Designing a minibinder for a plant protein phosphatase 2A regulatory subunit

The target is a serine/threonine protein phosphatase 2A regulatory subunit from Mesangiospermae.

Target sequence: MKEEHKLFLLADTVIRGLLKYWPVTNCQKEVLFLGELEEVLEATQAAEFQRCMVPLFRQVARCLNSSHFQVAERALFLWNNEHIVSLIAQNRNVILPIIFEALEKNIQSHWNQAVHGLTVNVRKMFLEMDVELFEECQRQYAEKEARAKELEEQRQLTWQRLAAAAAQGG

Starting minibinder: DDDDDDDEELESLLAEVEEIDPDDVDDEVLDLIMAVLRLIIDGIPGRRSRPLYRRFRRLRRRRRRRRRR

This is the structural model for those sequences.
Amino acid sequence: MKEEHKLFLLADTVIRGLLKYWPVTNCQKEVLFLGELEEVLEATQAAEFQRCMVPLFRQVARCLNSSHFQVAERALFLWNNEHIVSLIAQNRNVILPIIFEALEKNIQSHWNQAVHGLTVNVRKMFLEMDVELFEECQRQYAEKEARAKELEEQRQLTWQRLAAAAAQGG
Amino acid sequence: DDDDDDDEELESLLAEVEEIDPDDVDDEVLDLIMAVLRLIIDGIPGRRSRPLYRRFRRLRRRRRRRRRR
């Protein structure tokens, strides 16, 4: 009789292989990679998932913000998989901070109506999953945006001083 | 380093799959691993991928000889 508990010890290695060879210039291949990723994740248990989830969800965040709507859409479809959602929920404290900015950017500015609507649904799932965590991520995002605006204002003032000095000193 | 190091992890994965006792792993899991290997190798430039495809095809033939329905 087969010992099924020996089975997918390679999940971390397989997922890291997908991440290392992830196509960057071919959106059709990216969609295929997301499809295989979903199938691998469905066979992945919590311990294996936890070992690779950080680089994995950094890649998913990039896919969510892809300029190719087909890639963003396929990445969002991962949230239709009950097993993947369970793994995400179990590790939400790690995963939501990684992808929160990508979700907010899509809601604020994504031109494709299907991607926008799917993103709203995923955001809602996280809000329902853990309101306190969601509000903390929202607070951190707002602070990051405010700091980015402040730094941009300082950069603009410095540039204005440099431009004025160059015009005077010739 | 450079692009040549990219194949080391794939070669390691192939070696691990080659050493799997098929009785220890569900056929569905092996089919998934084979599908992922194929997808990755398809993305590698032709010169670098030839020996990898050769190993992949040998794995696939070995699995077909073993599998019975």
């Amino acid at each position: 009789m087969k010992e099924e508990h020996k089975l997918f010890l390679l999940a971390d290695t397989v997922i890291r292989g997908l991440l290392k060879y992830w196509p960057v210039t071919n959106c059709q291949k990216e969609v295929l990679f997301l499809g295989e990723l979903e199938e691998v994740l469905e066979a992945t248990q919590a311990a294996e998932f936890q070992r690779c989830m950080v680089p994995l969800f950094r890649q998913v965040a990039r896919c969510l913000n892809s300029s190719h709507f087909q890639v963003a859409e396929r990445a969002l479809f991962l949230w239709n998989n009950e097993h993947i959602v369970s793994l995400i929920a179990q590790n939400r404290n790690v995963i939501l901070p990684i992808i929160f900015e990508a979700l907010e950017k899509n809601i604020q500015s994504h031109w494709n109506q299907a991607v926008h609507g799917l993103t709203v649904n995923v955001r809602k799932m996280f809000l329902e999953m853990d309101v306190e965590l969601f509000e903390e991520c929202q607070r951190q995002y707002a602070e990051k945006e405010a700091r980015a605006k402040e730094l941009e204002e300082q950069r603009q003032l410095t540039w204005q001083r440099l431009a004025a000095a160059a015009a005077q000193g010739g | 380093d450079d692009d040549d190091d990219d194949d080391e992890e794939l070669e390691s994965l192939l070696a691990e799959v080659e050493e799997i006792d098929p009785d220890d792993v569900d056929d569905e899991v092996l089919d998934l691993i084979m599908a992922v290997l194929r997808l990755i190798i398809d993305g590698i430039p032709g010169r670098r991928s030839r020996p990898l495809y050769r190993r992949f095809r040998r794995l696939r033939r070995r699995r077909r000889r073993r599998r019975r329905r």

Every structure and binding effect described here is a computer prediction rather than a measurement.

1. Q: What do D5N and E16N do in the binder's first helix? A: The pair is predicted to be strongly deleterious. Originally, D5 makes a backbone hydrogen bond with target K20, and E16 rests against target L10. The variant cannot be placed reliably, so the contacts offer no explanation. The starting sequence remains the working design.

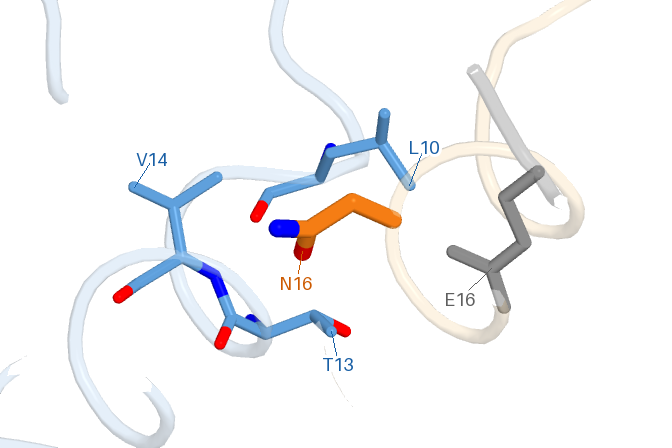
E16N overlaid on the earlier design's pose near target L10, T13 and V14, with the old side chain gray, the new one orange and target residues blue. Each close-up shows one of several predicted models, with close polar atoms joined by dashes; the discussion ignores those that don't recur across predictions.

2. Q: How do E28R and L32T fare in the second helix? A: They are computed to be favorable, and both enter the working design. E28 has no stable partner, whereas R28 just reaches target E39, plausibly trading charge repulsion for attraction. The smaller T32 keeps leucine's contacts with target E39 and V40. Either swap could be responsible.

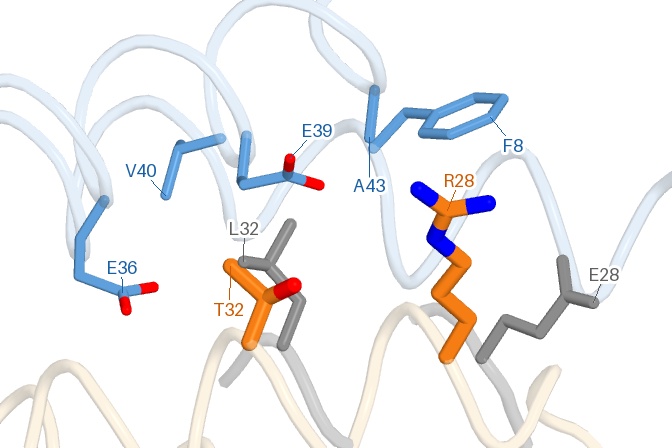
L32T and E28R beside target E36, E39, V40 and A43.

3. Q: What about E9I and L10E in the first helix, with L39M in the second? A: This set is computed to be highly unfavorable and is dropped. The original residues touch target K20 (from E9), Y21 (from L10), and L32, F33 and E36 (from L39). No dependable model emerges, though a charge replacing the leucine beside Y21 is one suspect.

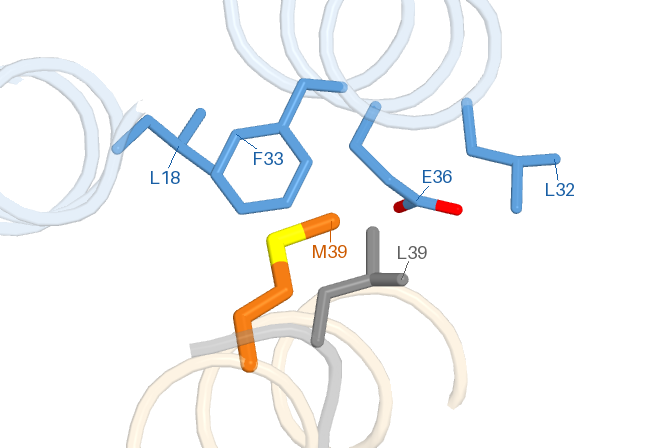
L39M near target L18, L32, F33 and E36.

4. Q: What happens with I40M in the second helix and I44L in the following loop? A: The prediction is deleterious, so both isoleucines stay. Position 40 still meets target G17 and Y21, and position 44 still meets Y21. Elsewhere, binder E16 loses target T13 and binder L39 loses target L32, suggesting that small changes in shape shift the wider fit.

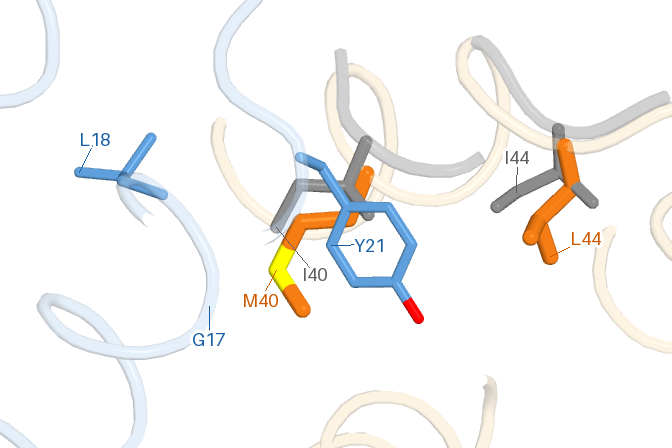
I40M and I44L with target G17, L18 and Y21.

5. Q: What follows from E16G and I44S? A: Together they are computed to be unfavorable and are discarded. E16 lies against target L10 and T13, hydrogen-bonding to the latter, while glycine only grazes L10. Serine similarly keeps little of I44's contact with target Y21. Lost packing is a likely cost, and glycine may also loosen the helix.

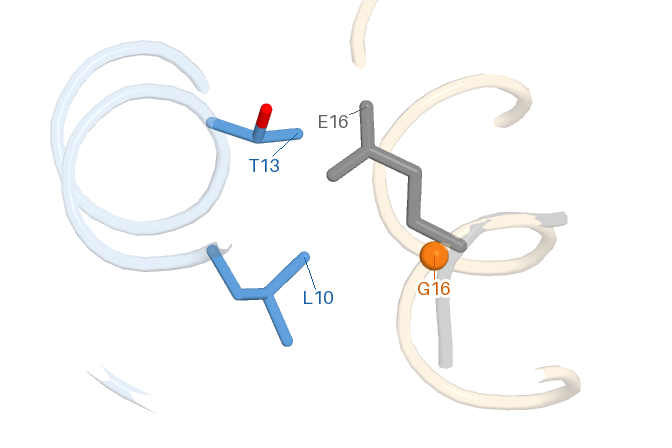
E16G beside target L10 and T13.

6. Q: How does L10F do on its own? A: It is predicted to be deleterious, and leucine stays. Both side chains contact target Y21, but with phenylalanine present, binder I44 no longer does. The larger ring may disturb how the binder gathers around that tyrosine.

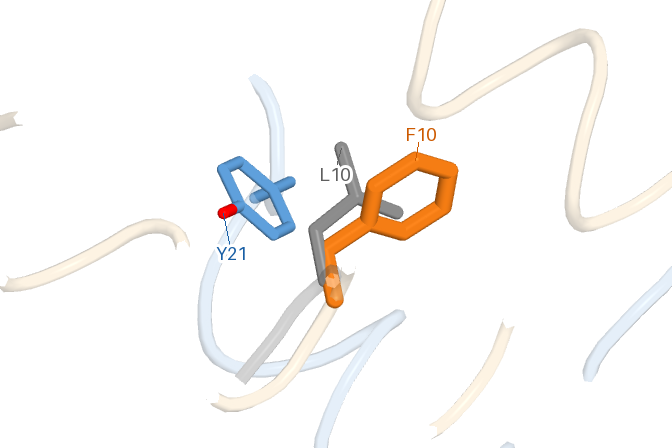
Binder swap L10F next to target Y21.

7. Q: What do V29F and G43Q bring to the second helix? A: Their effect is predicted to be beneficial, and both are carried forward. Valine touches target L7, while phenylalanine also reaches target L10 and A43. G43 only brushes target K29, while glutamine lies against target Y21, P23 and F33. Both appear to cover more nonpolar surface, so the credit cannot be divided.

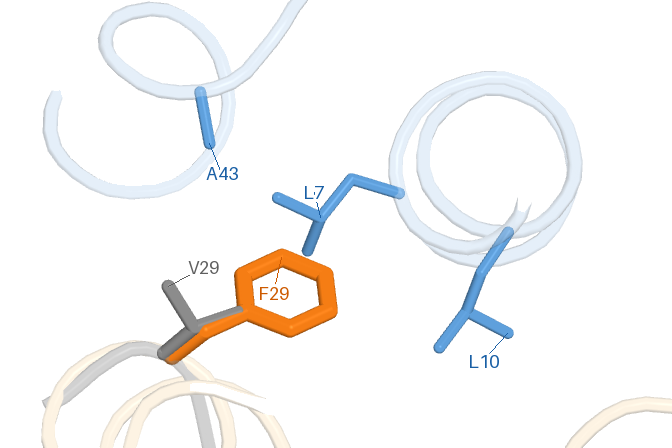
V29F among target L7, L10 and A43.

8. Q: What does D21R do in the loop between the helices? A: The swap is predicted to be neutral and is not kept. Neither side chain holds a lasting contact with the target, which probably explains why reversing the charge matters so little.

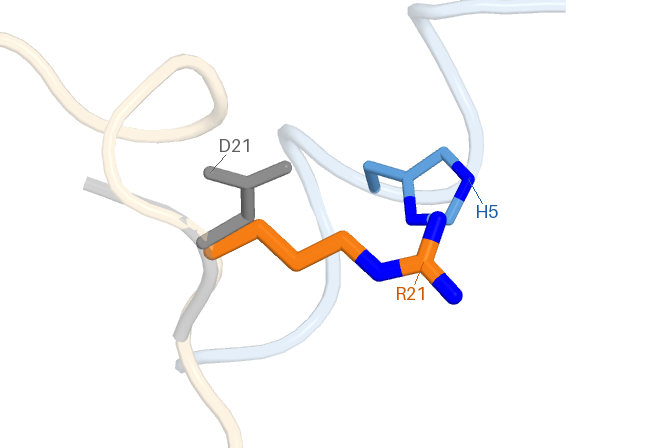
D21R with target H5.

9. Q: What comes of E16L, D24S and V36S, spanning both helices and the loop between them? A: The trio is computed to be favorable and joins the working design. L16 gives up glutamate's hydrogen bond to target T13 and settles against target K6, L9 and L10, a largely greasy patch that should suit it. S24 trades a salt bridge with target K6 for a hydrogen bond to target E3, while binder E19 pairs with K6. S36 touches valine's former partners, target V14, L18 and E36, only lightly. No swap's share is isolated.

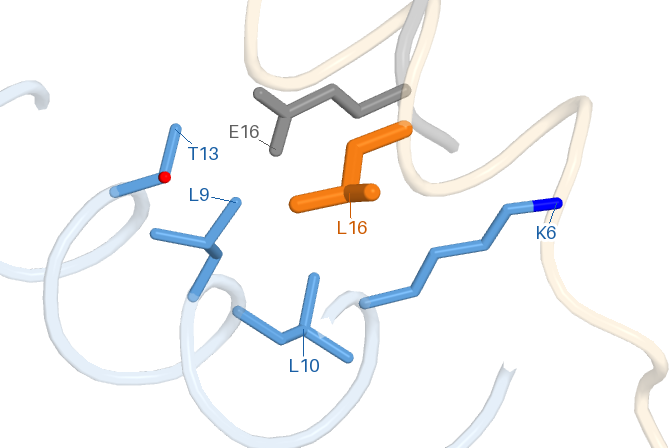
E16L with target K6, L9, L10 and T13.

10. Q: How does the binder respond to E9S and I40F? A: The combination is predicted to be deleterious and is set aside. Serine hydrogen-bonds to target K20 but loses E9's salt bridge there and its packing against R16 and K20. F40 adds target V14 and F33 to isoleucine's G17, L18 and Y21. The losses at position 9 may outweigh this, or the ring may fit poorly.

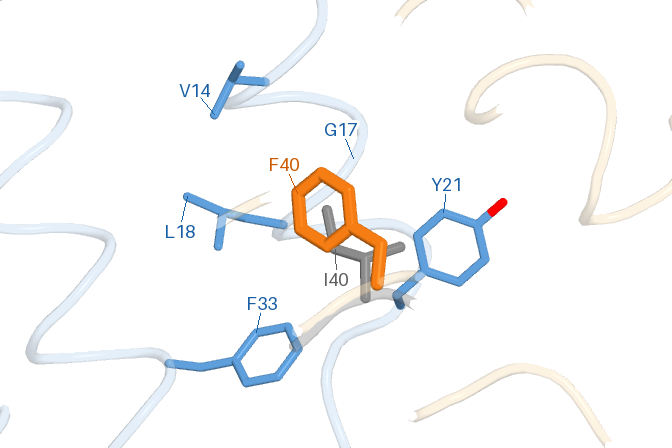
I40F amid target V14, G17, L18, Y21 and F33.

11. Q: What is the effect of D5E, near the binder's N-terminus? A: It is predicted to be neutral, so D5 remains. Neither acid engages the target consistently in these models. Binder D6 loses its backbone hydrogen bond to target K20, apparently at little cost.

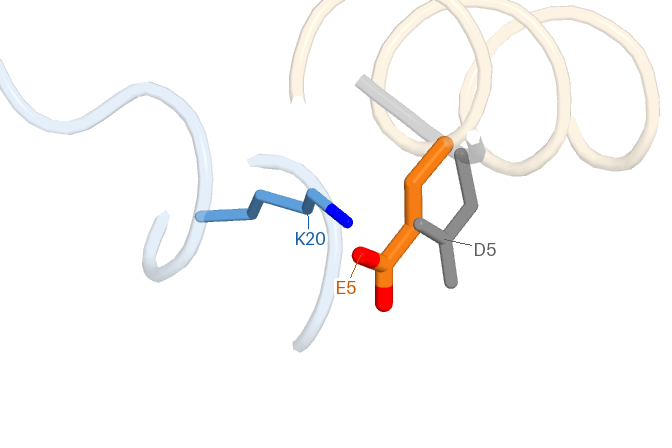
D5E near target K20.

12. Q: What about S24V in the connecting loop? A: This is computed to make no real difference, and serine stays. Valine gives up the hydrogen bond to target E3 and only skims E3 and L7, suggesting that this bond is dispensable.

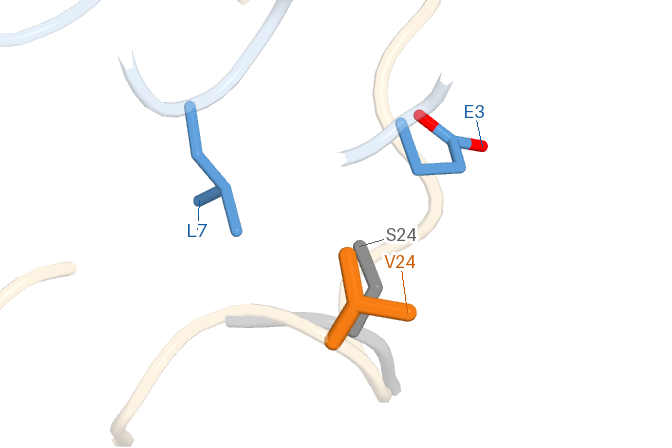
S24V beside target E3 and L7.

13. Q: How does L13Y play out in the first helix? A: It is computed to be unfavorable and is left behind. Tyrosine meets target T13 and V14 just as leucine does, but binder I20 loses target K6 and binder I33 loses target V14. The bulkier ring may push neighboring residues off the surface.

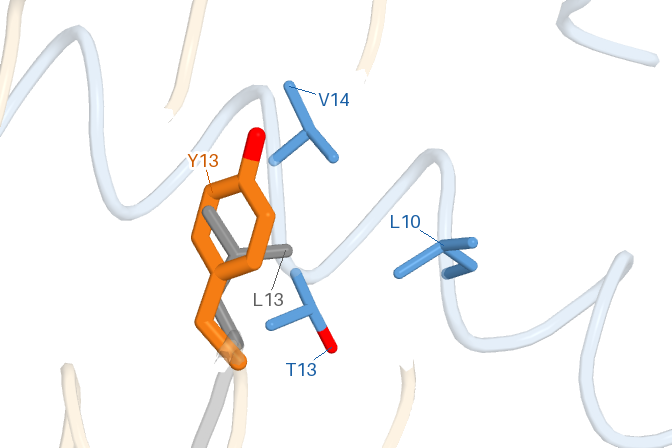
L13Y against target L10, T13 and V14.

14. Q: What happens when D6G, L10D and I20R come together? A: A strongly deleterious effect is predicted, and none is kept. G6 loses a backbone hydrogen bond to target K20, and D10 replaces packing against target Y21 with a hydrogen bond. In the loop, I20 touches target K6 and L7, whereas R20 touches K6 and L10 and forms a salt bridge with E3. The new polar bonds seem not to repay the losses.

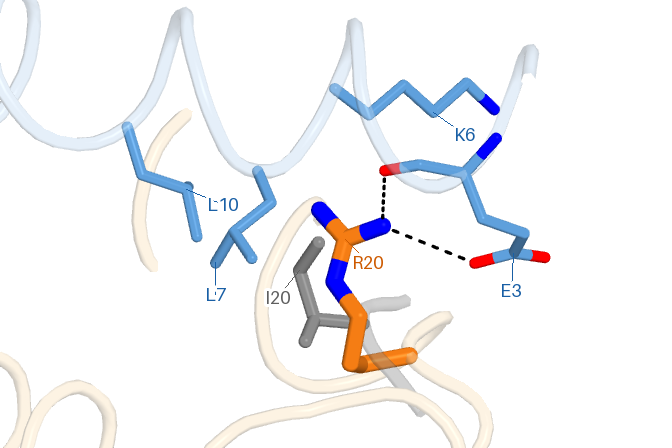
I20R with target E3, K6, L7 and L10.

15. Q: What if L13Y is paired with F29D? A: The pair is computed to be highly unfavorable and is rejected. L13 contacts target T13 and V14, and F29 covers target L10, A11 and A43, but the variant's placement is uncertain. Since L13Y alone costs less, F29D probably adds to the damage by putting a charge on a nonpolar patch.

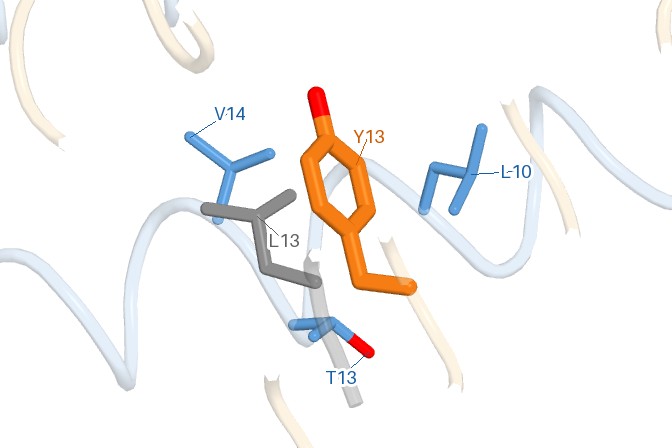
L13Y alongside target L10, T13 and V14.

16. Q: How do I33F and I40W fare in the second helix? A: They are predicted to be severely deleterious, so both isoleucines remain. I33 sits against target L10 and V14, and I40 against target G17, L18 and Y21. Crowding by the large rings is plausible, but there is no trustworthy model of the variant to confirm it.

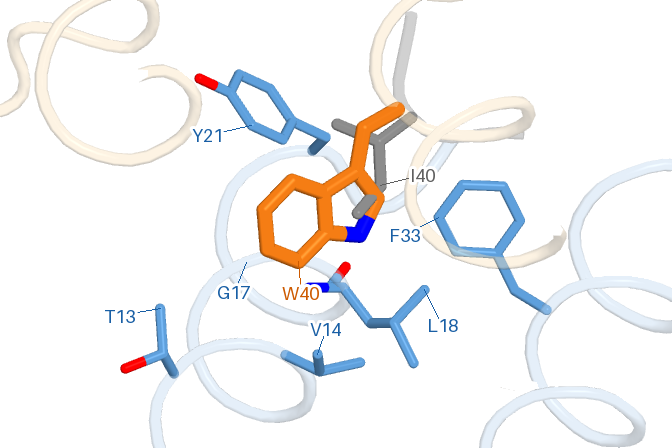
I40W near target T13, V14, G17, L18, Y21 and F33.

17. Q: What does E9F do by itself? A: This swap is predicted to be beneficial and enters the working design. Phenylalanine forfeits the salt bridge with target K20 but keeps the packing against R16 and K20, extending it to T13, G17 and Y21. Glycine's lack of a side chain probably leaves room for the ring at G17. Binder D6 also gains a hydrogen bond to target Y21.

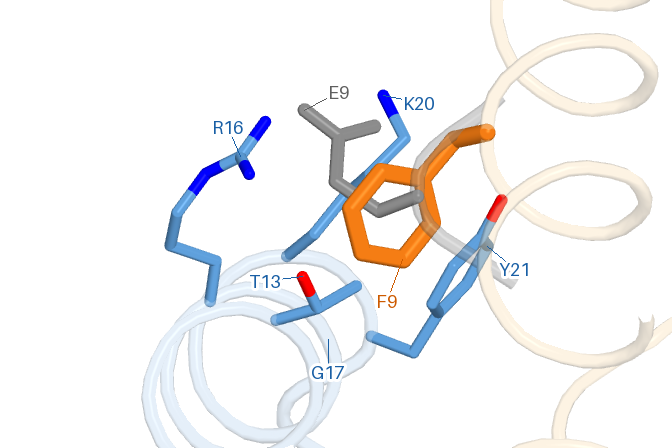
E9F with target T13, R16, G17, K20 and Y21.

18. Q: What results from D6T in the first helix and D26S in the loop? A: The result is computed to be unfavorable, and neither is adopted. T6 retains aspartate's hydrogen bond and packing with target Y21 but loses the salt bridge to K20. Position 26 has no regular partner either way, making that lost bridge a plausible but unproven cause.

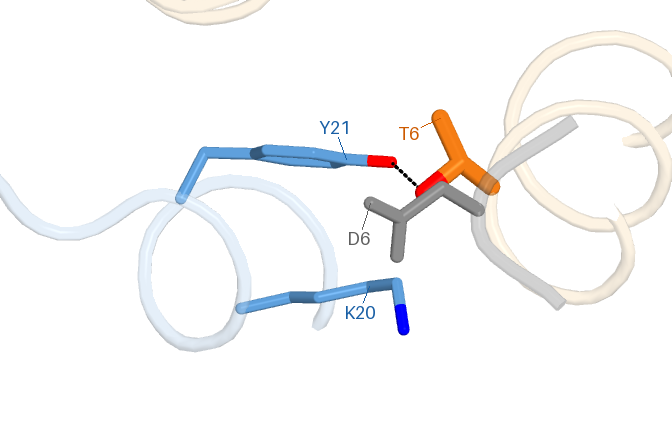
D6T beside target K20 and Y21.

The best design overall comes from trial 17 and carries E9F, E16L, D24S, E28R, V29F, L32T, V36S and G43Q. Its modelled interface is confident, and it is predicted to be far more favorable than the start.

Final minibinder: DDDDDDDEFLESLLALVEEIDPDSVDDRFLDTIMASLRLIIDQIPGRRSRPLYRRFRRLRRRRRRRRRR

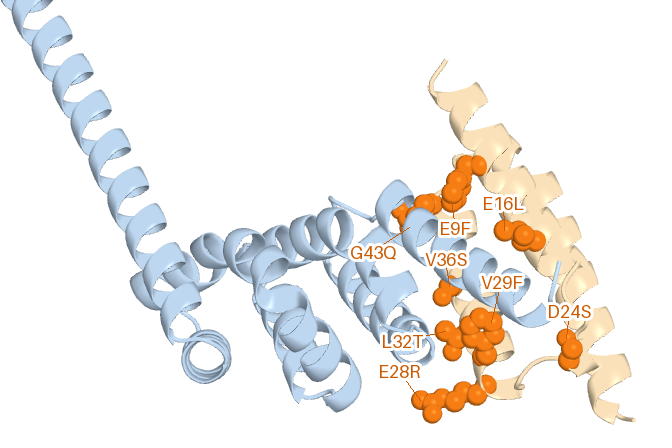
The final complex, with the target pale blue, the binder pale orange and side chains that differ from the start as orange spheres.

For this target, the predictions favor broad nonpolar coverage of the helical stretch from L7 to Y21. The clearest evidence is for phenylalanine at binder position 9, over target G17, and for leucine rather than the aromatics tried at binder positions 10 and 13. Combined swaps also support binder F29 near target L7, L10 and A43, binder L16 near target L9 and L10, and binder Q43 near target Y21 and F33. The binder's I20, I33, L39, I40 and I44 complete the hydrophobic face.

At the edges, the models favor complementary charges, with binder D6 facing target K20 and binder R28 facing target E39, though neither is tested alone. Binder positions 5, 21 and 24 tolerate the single swaps tried. Judging from combined swaps, the changes to avoid are acids at binder positions 10 and 29, larger side chains at 33 and 40, and very small ones at 16 and 44.